# Nanobody variants against beta-microseminoprotein

Target, beta-microseminoprotein: MKTLLGSLLVLATFMSSCSAHCYLMPTESSESYPPVCKDVDGTIYPVNSTWKTQYCEDCSCSDSGIECCNIASVPIDYDEKKCHAIFHPENCTYHVVDRKDPGKACAVTTWML

Starting binder, a nanobody numbered sequentially along its chain: QWQLVESGGGLVQAGGSLRLSCTASGFTFSIAAMGWYRQTAGNEREWVAFIGPFGRPMYADSVKGRFTISRDNAKNTVYLQMNSLKPEDTAVYYCAAYEMYGRGSSFGPQDYWGQGTPVTVSS

Co-folded model of the target and the binder:
């Protein structure tokens, strides 16, 4: 993840308009020795490792814990009265469709990565 | 201006259930991670549950199997379904929104909190 984050930062800086949204995983107080991360499914990850979740997140383990970043663009400007957003985790995409006819796509003015 | 409004707290007997709701405004809810914390008198707030923007739930060990977090992005609302309540679950429950940040940012979570909703579980 840190290498991937570093690479993505370079690409995002080159593109200037793209950034991933990330959170630091909330934790209860704990001590680790040697330092590892334990994800919520019980999987143990060594420091500097990366993995993807079934929720379309790129996660990494560091001394600071687990950081996860979204890998799907989120629609933020569309007609919310006529349309709604449907998340498709199988390909990590949102489709914005007509509420009365889900086969009809809606225009989306702004997406946020 | 970010605003979070909790509701659904109250008095319940041990073994009972409550459903907390938190309605959000002033930010793009669909990209925000959301959480629940609780606080007893004289103690720091403790984390209870978290839900990522794409629906990934996480729970503190003390509530796993009893509490369920969920979200409804169409209503800008996060829920905490609390089952099999115990007297030690008595606290003021706070909804939190996690500030999402770009990679390599020094921004942290938890800048935004509601006023809290009290829950009392009688023995």
């Amino acid at each position: 993840m840190k290498t991937l984050l570093g690479s993505l930062l370079v690409l995002a800086t080159f593109m200037s308009s793209c950034s991933a949204h990330c959170y630091l995983m909330p934790t209860e107080s704990s001590e680790s020795y040697p330092p590892v991360c334990k994800d919520v499914d019980g999987t143990i990850y060594p420091v500097n490792s990366t993995w993807k979740t079934q929720y379309c997140e790129d996660c990494s383990c560091s001394d600071s814990g687990i950081e996860c970043c979204n890998i799907a663009s989120v629609p933020i400007d569309y007609d919310e009265k006529k349309c709604h957003a449907i998340f498709h985790p199988e390909n990590c995409t949102y489709h914005v469709v007509d509420r009365k006819d889900p086969g009809k796509a809606c225009a989306v003015t702004t997406w946020m990565l | 201006q970010w605003q979070l409004v909790e509701s659904g707290g109250g008095l319940v007997q041990a073994g009972g259930s409550l459903r907390l709701s938190c309605t959000a405004s002033g930010f793009t809810f669909s990209i925000a991670a959301m959480g629940w914390y609780r606080q007893t008198a004289g103690n720091e707030r403790e984390w209870v549950a978290f839900i990522g923007p794409f629906g990934r739930p996480m729970y503190a060990d003390s509530v796993k199997g009893r509490f369920t977090i969920s979200r409804d992005n169409a209503k800008n609302t996060v829920y905490l379904q609390m089952n099999s309540l115990k007297p030690e679950d008595t606290a003021v429950y706070y909804c939190a929104a996690y500030e999402m940040y770009g990679r390599g940012s020094s921004f942290g979570p938890q800048d935004y909190w509601g006023q809290g909703t009290p829950v009392t579980v009688s023995s």

All structures and effects on binding are computed from predicted models of the interface, and none is measured.

## Trial 1

The binder mutation p.Arg56Ile replaces a CDR2 arginine that forms salt bridges with target Asp39 and Glu57 and lies against Thr53 and Tyr55. The variant is predicted to bind less avidly than the running best, the starting design. It cannot be placed reliably on the target, suggesting that the starting interface depends on the arginine's contacts.

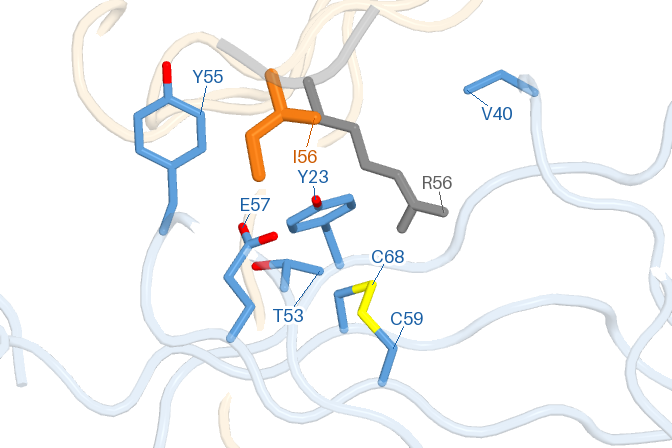
The p.Arg56Ile site, with the old side chain gray, the new one orange, and target residues including Thr53, Tyr55 and Glu57 blue. Throughout, dashed lines are the polar contacts of just the one model drawn; the text goes by what most predictions agree on, which may be fewer bonds.

## Trial 2

Here p.Arg56Ala truncates the same arginine, while p.Asp111Glu lengthens a CDR3 residue with no lasting target contact. The predicted effect on binding is unfavorable. No dependable pose emerges, and the missing arginine is again a plausible cause.

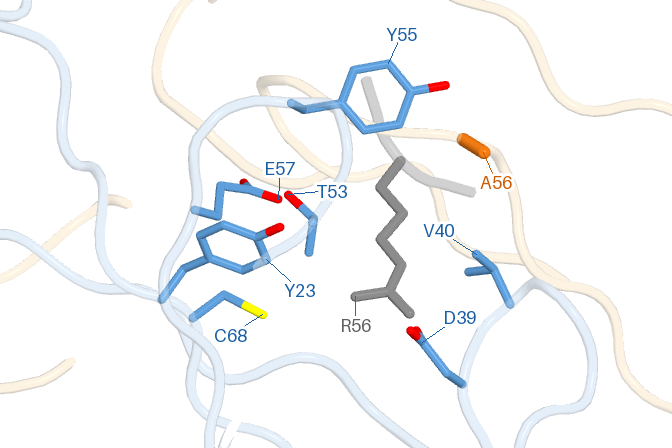
The p.Arg56Ala site with target Asp39, Tyr55 and Glu57.

## Trial 3

The mutation p.Pro57Thr replaces a proline resting on target Tyr55. Alongside it, p.Tyr101Arg replaces a CDR3 tyrosine that touches target Tyr23 and hydrogen-bonds to Glu67 and, backbone to backbone, Cys22. The pair is expected to make the nanobody bind much as before and is not kept. Binder Thr57 has no steady partner and Arg101 only grazes target Ala20 and His21, so the contacts do not explain this tolerance.

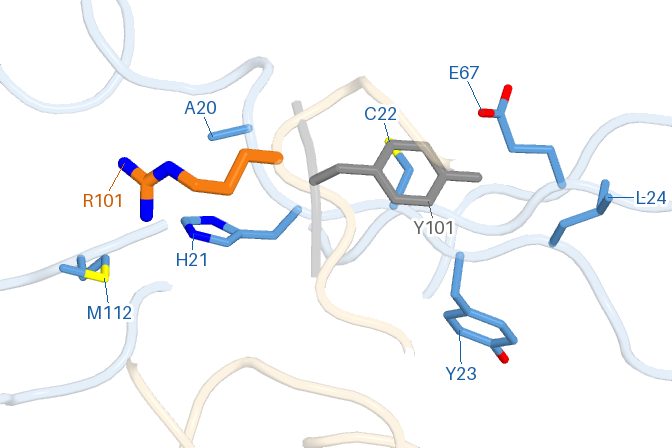
The p.Tyr101Arg site with target His21, Cys22 and Glu67.

## Trial 4

This trial combines p.Tyr101Thr with p.Arg103Tyr, which removes a CDR3 arginine that touches target Cys22 and Cys69 and pairs with Asp58. Owing to these mutations, the modelled complex weakens. Its geometry is uncertain, and neither mutation can be blamed alone.

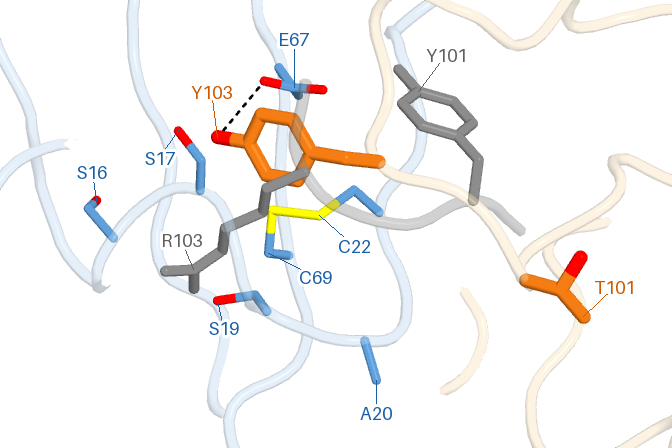
The p.Arg103Tyr and p.Tyr101Thr sites with target Cys22, Glu67 and Cys69.

## Trial 5

In CDR1, p.Ile31Leu reshapes a side chain touching target Val74, while p.Arg56Ser removes the salt-bridging CDR2 arginine. The prediction is a probable loss in affinity. No reliable pose results, as with the earlier replacements of binder Arg56.

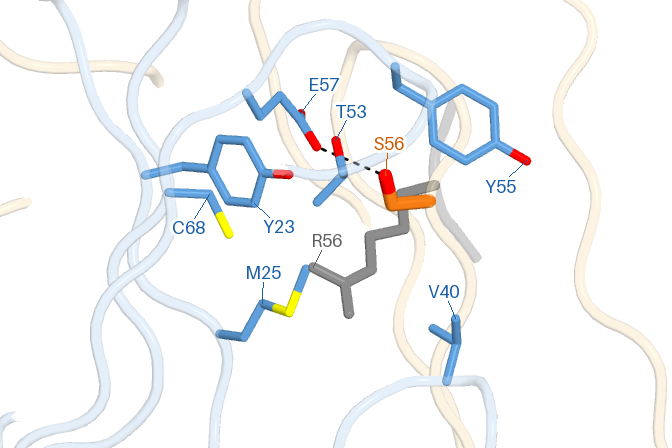
The p.Arg56Ser site with target Thr53, Tyr55 and Glu57.

## Trial 6

The mutation p.Gly102Pro stiffens CDR3 where it brushes target Ala20. The variant is predicted to bind about as well as the running best and is set aside. The proline only skims target Ser19, Ala20 and His21, apparently adding little packing.

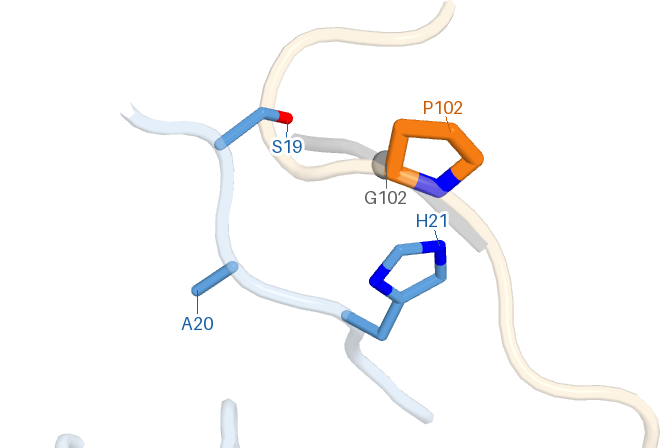
The p.Gly102Pro site with target Ser19, Ala20 and His21.

## Trial 7

Together, p.Arg56Ile and p.Arg103Phe put hydrophobic groups in place of both arginines that pair with target carboxylates. The computed effect on binding is unfavorable. The pose is unresolved, and trial 1 suggests that p.Arg56Ile is enough to cause a loss.

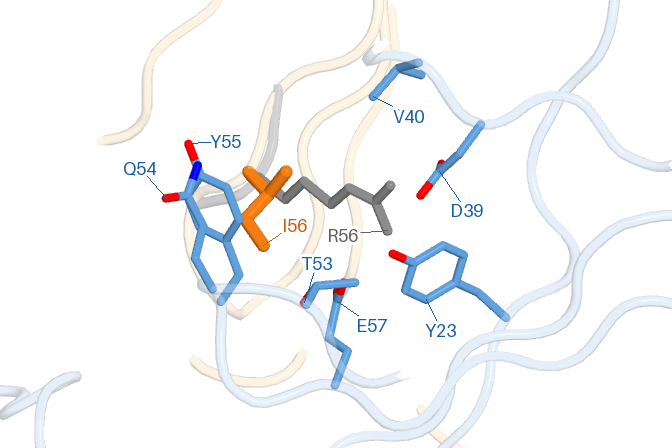
The p.Arg56Ile site, with the variant laid onto the earlier design's pose, near target Asp39, Tyr55 and Glu57.

## Trial 8

The mutation p.Ser30Ile enlarges a CDR1 residue that scarcely reaches target Val74, and p.Tyr98Gln replaces a CDR3 ring lying on target Pro26. The pair is predicted to make the nanobody bind far better, and both enter the running best.

Binder Ile30 packs against target Val74 and Pro75. Binder Gln98 meets target Tyr23 and Leu24, hydrogen-bonding to the latter's backbone, and framework Ala74 gains contacts with target His84 and Arg99. Hydrophobic burial and a well-placed amide may both contribute, but this trial does not separate them.

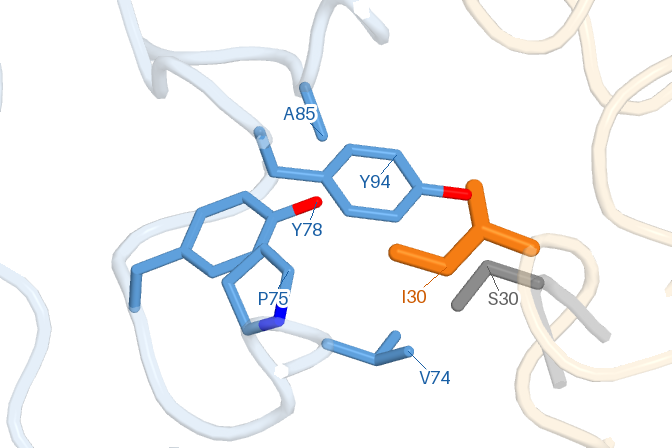
The p.Ser30Ile site with target Val74, Pro75 and Tyr94.

## Trial 9

Here p.Phe50Tyr adds a hydroxyl to a CDR2 ring touching target Tyr23 and Pro26, and p.Gln98Val removes the amide bonded to target Leu24. With these mutations, the modelled complex weakens greatly. Binder Tyr50 keeps only target Pro26, while binder Val98 has no stable contact. The lost hydrogen bond and reduced packing on target Tyr23 are likely causes.

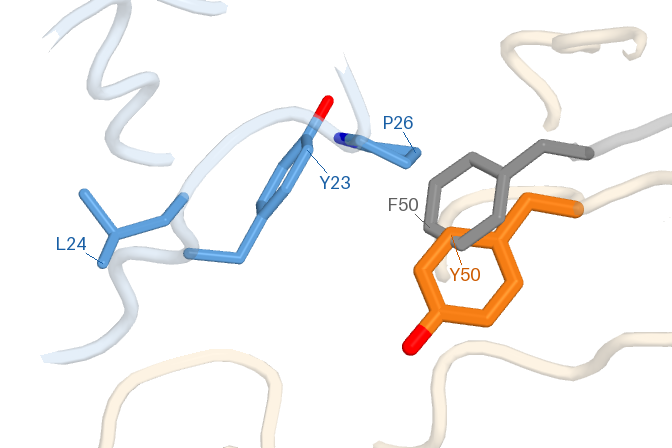
The p.Phe50Tyr site with target Tyr23, Leu24 and Pro26.

## Trial 10

The mutation p.Gly55Tyr adds a ring where CDR2 grazes target Tyr55, and p.Arg103Asn shortens a residue that touches target Cys22 and bonds to the Ala20 backbone. The prediction points to a loss in affinity. The new ring makes only glancing contacts. Binder Asn103 keeps the backbone bond but leaves target Cys22, which may account for part of the loss.

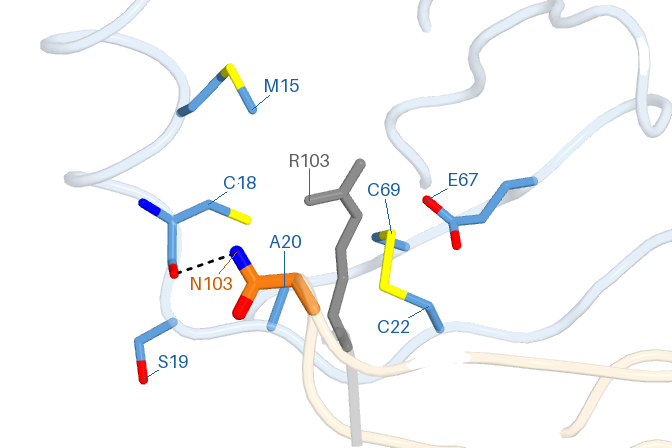
The p.Arg103Asn site with target Ala20, Cys22 and Cys69.

## Trial 11

This trial joins p.Arg56Ala, removing the charge paired with target Asp39 and Glu57, to p.Tyr101Phe, removing the hydroxyl bonded to target Glu67. The variant is expected to bind about as well as the running best and is not retained. Binder Ala56 still touches target Tyr55, and binder Phe101 preserves the ring packing and backbone bond. The contacts gained in trial 8 may make the salt bridges dispensable.

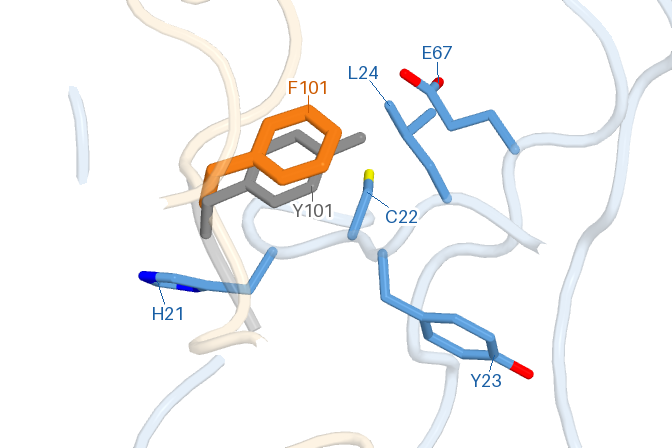
The p.Tyr101Phe site with target Cys22, Leu24 and Glu67.

## Trial 12

The mutations p.Pro57Val and p.Gly102Lys replace the proline on target Tyr55 and the glycine near target Ala20 and His21. Their predicted effect on binding is essentially null, and neither is kept. Both new residues merely brush the target, suggesting that they offer little additional surface.

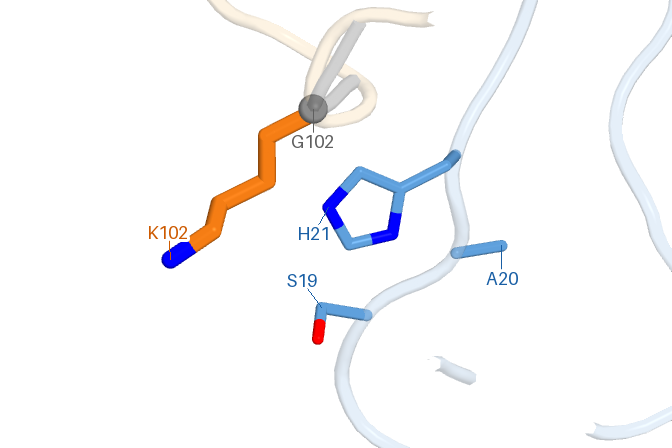
The p.Gly102Lys site with target Ser19, Ala20 and His21.

## Trial 13

Here p.Gln98Tyr restores a ring in place of the amide bonded to target Leu24, and p.Arg103Lys alters the residue beside target Ala20 and Cys22. The pair is predicted to make the nanobody bind worse. Binder Tyr98 returns to target Pro26, and binder Lys103 forms a salt bridge with target Glu67. That bridge apparently cannot offset the lost hydrogen bonds to the target backbone at Leu24 and Ala20.

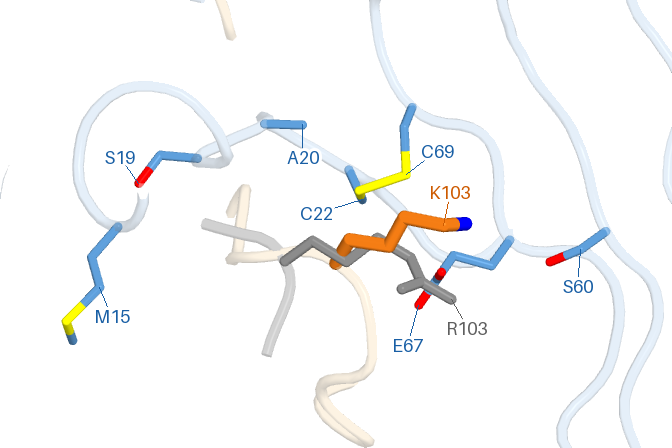
The p.Arg103Lys site with target Cys22, Glu67 and Cys69.

## Trial 14

The mutation p.Gly102Pro recurs, now at a glycine lightly touching target Ala20 and His21. Owing to it, the modelled complex strengthens, and the variant becomes the running best. The proline packs against target His21. Since the same mutation is neutral in trial 6, the mutations from trial 8 probably position the loop so that a rigid ring becomes useful.

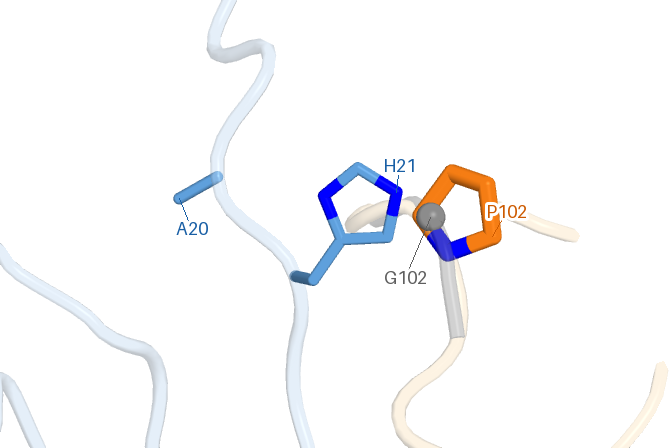
The p.Gly102Pro site with target Ala20 and His21.

## Trial 15

This trial pairs p.Gln98Tyr, at the contact with target Tyr23 and Leu24, with p.Pro102Ser, at the contact with target His21. The prediction is a probable large loss in affinity. Binder Tyr98 finds no steady partner and Ser102 only skims the target, so CDR3 appears to lose two supports at once.

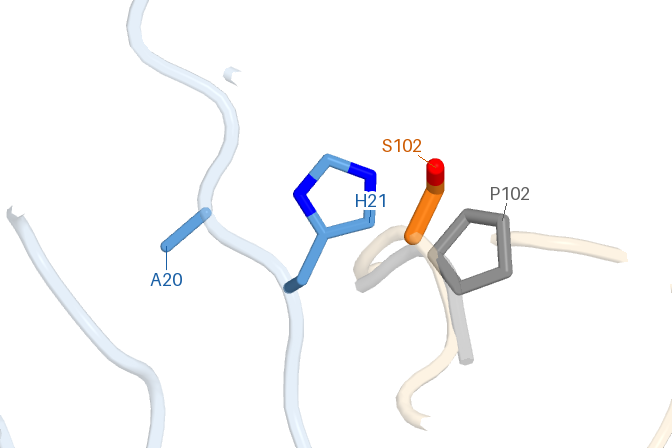
The p.Pro102Ser site with target Ala20 and His21.

## Trial 16

The mutation p.Met58Gly deletes a CDR2 side chain lying on target Tyr23, Met25 and Val40, while p.Phe107Arg changes a CDR3 residue without stable contacts. The variant is predicted to bind about as avidly as the running best and is not kept. Binder Gly58 hardly reaches the target, but binder Arg107 and Phe50 gain target Leu24 and Met25, respectively, perhaps compensating.

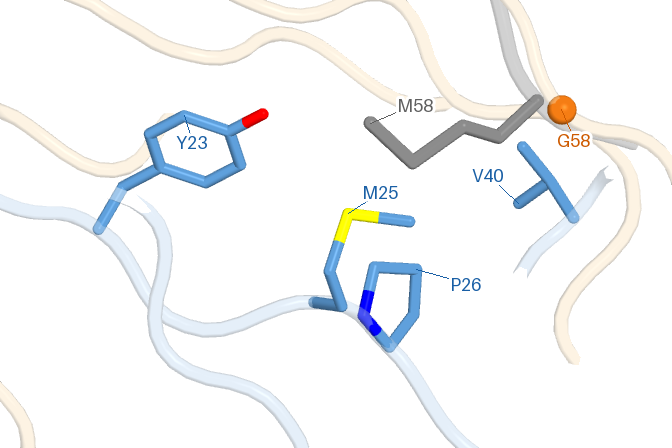
The p.Met58Gly site with target Tyr23, Met25 and Val40.

## Trial 17

Here p.Ile31Phe enlarges a side chain on target Val74 and Met112, and p.Arg56Leu removes the salt bridges to target Asp39 and Glu57. The computed effect on binding is favorable, and both join the running best. Binder Phe31 adds target His21 and Ile76 to its contacts, while binder Leu56 lies against target Val40, Thr53 and Tyr55. Broader nonpolar packing is the likely reason, though neither mutation is tested alone.

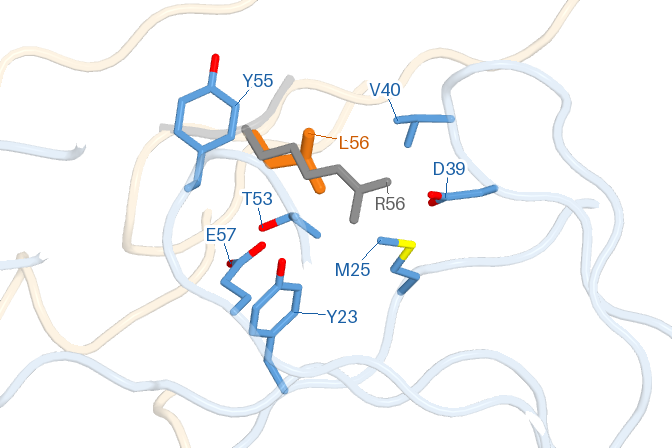
The p.Arg56Leu site with target Val40, Thr53 and Tyr55.

## Trial 18

The mutation p.Ala33Phe enlarges a CDR1 residue touching target Tyr23. It is predicted to make the nanobody bind far worse. The ring still meets that tyrosine, but binder Ile30, Asp61 and Tyr101 lose interactions with target Tyr94, Glu28 and Leu24, respectively. Such scattered losses suggest that the added bulk displaces the binder.

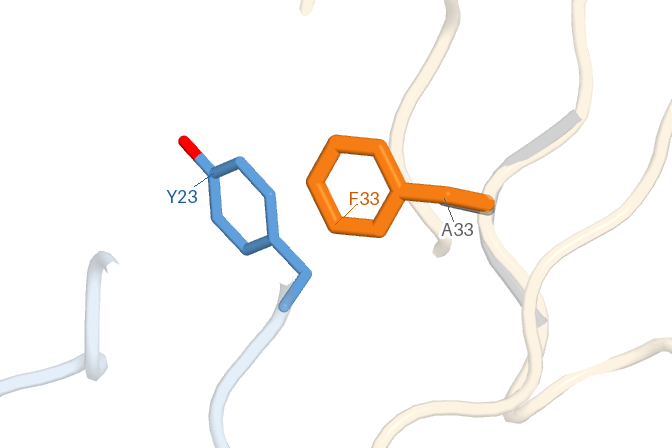
The p.Ala33Phe site, with the old binder laid onto the new pose, beside target Tyr23.

## Trial 19

On its own, p.Tyr101Arg replaces the ring that contacts target Cys22, Tyr23, Leu24 and Glu67. The modelled complex stays about as stable as before, and the mutation is not adopted. Binder Arg101 retains only the backbone bond to target Cys22. New packing elsewhere, on target Met25 and Thr27, may balance the loss.

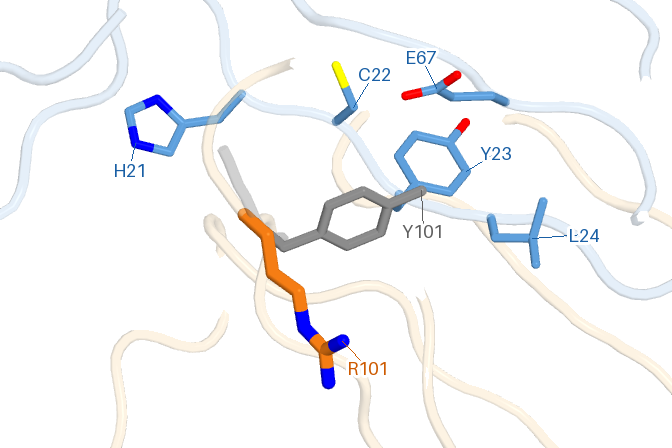
The p.Tyr101Arg site with target Cys22, Tyr23, Leu24 and Glu67.

## The resulting design and the target's preferences

The best design overall carries p.Ser30Ile, p.Ile31Phe, p.Arg56Leu, p.Tyr98Gln and p.Gly102Pro. It is predicted to bind far better than the start, with a confidently modelled interface.

Its sequence: QWQLVESGGGLVQAGGSLRLSCTASGFTFIFAAMGWYRQTAGNEREWVAFIGPFGLPMYADSVKGRFTISRDNAKNTVYLQMNSLKPEDTAVYYCAAQEMYPRGSSFGPQDYWGQGTPVTVSS

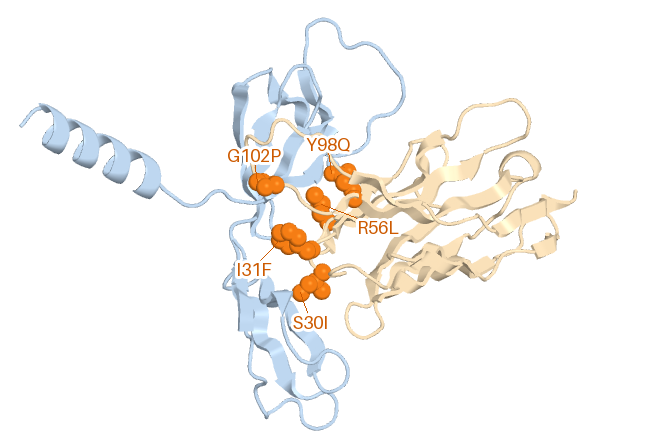
The whole final complex, with the target pale blue, the binder pale orange, and side chains that differ from the start as orange spheres.

The predictions favor a CDR3 that follows target Ala20 to Leu24 and hydrogen-bonds to its backbone. Binder Gln98 does so through its amide, and Tyr101 and Arg103 through their own backbones, with Pro102 packing between them. The side chain at binder position 101 tolerates phenylalanine or arginine.

They also favor hydrophobic side chains at binder positions 30 and 31, covering target Val74 to Ile76, and a small residue at binder position 33, facing target Tyr23. Binder Phe50 and Phe54 supply further aromatic packing. Binder position 56 appears to need arginine in the starting interface but accepts leucine once other contacts are established.

The clearest thing to avoid is bulk at binder position 33. Replacing binder Gln98, Arg103 or Phe50 also accompanies weaker predicted binding, although each is changed only alongside another mutation.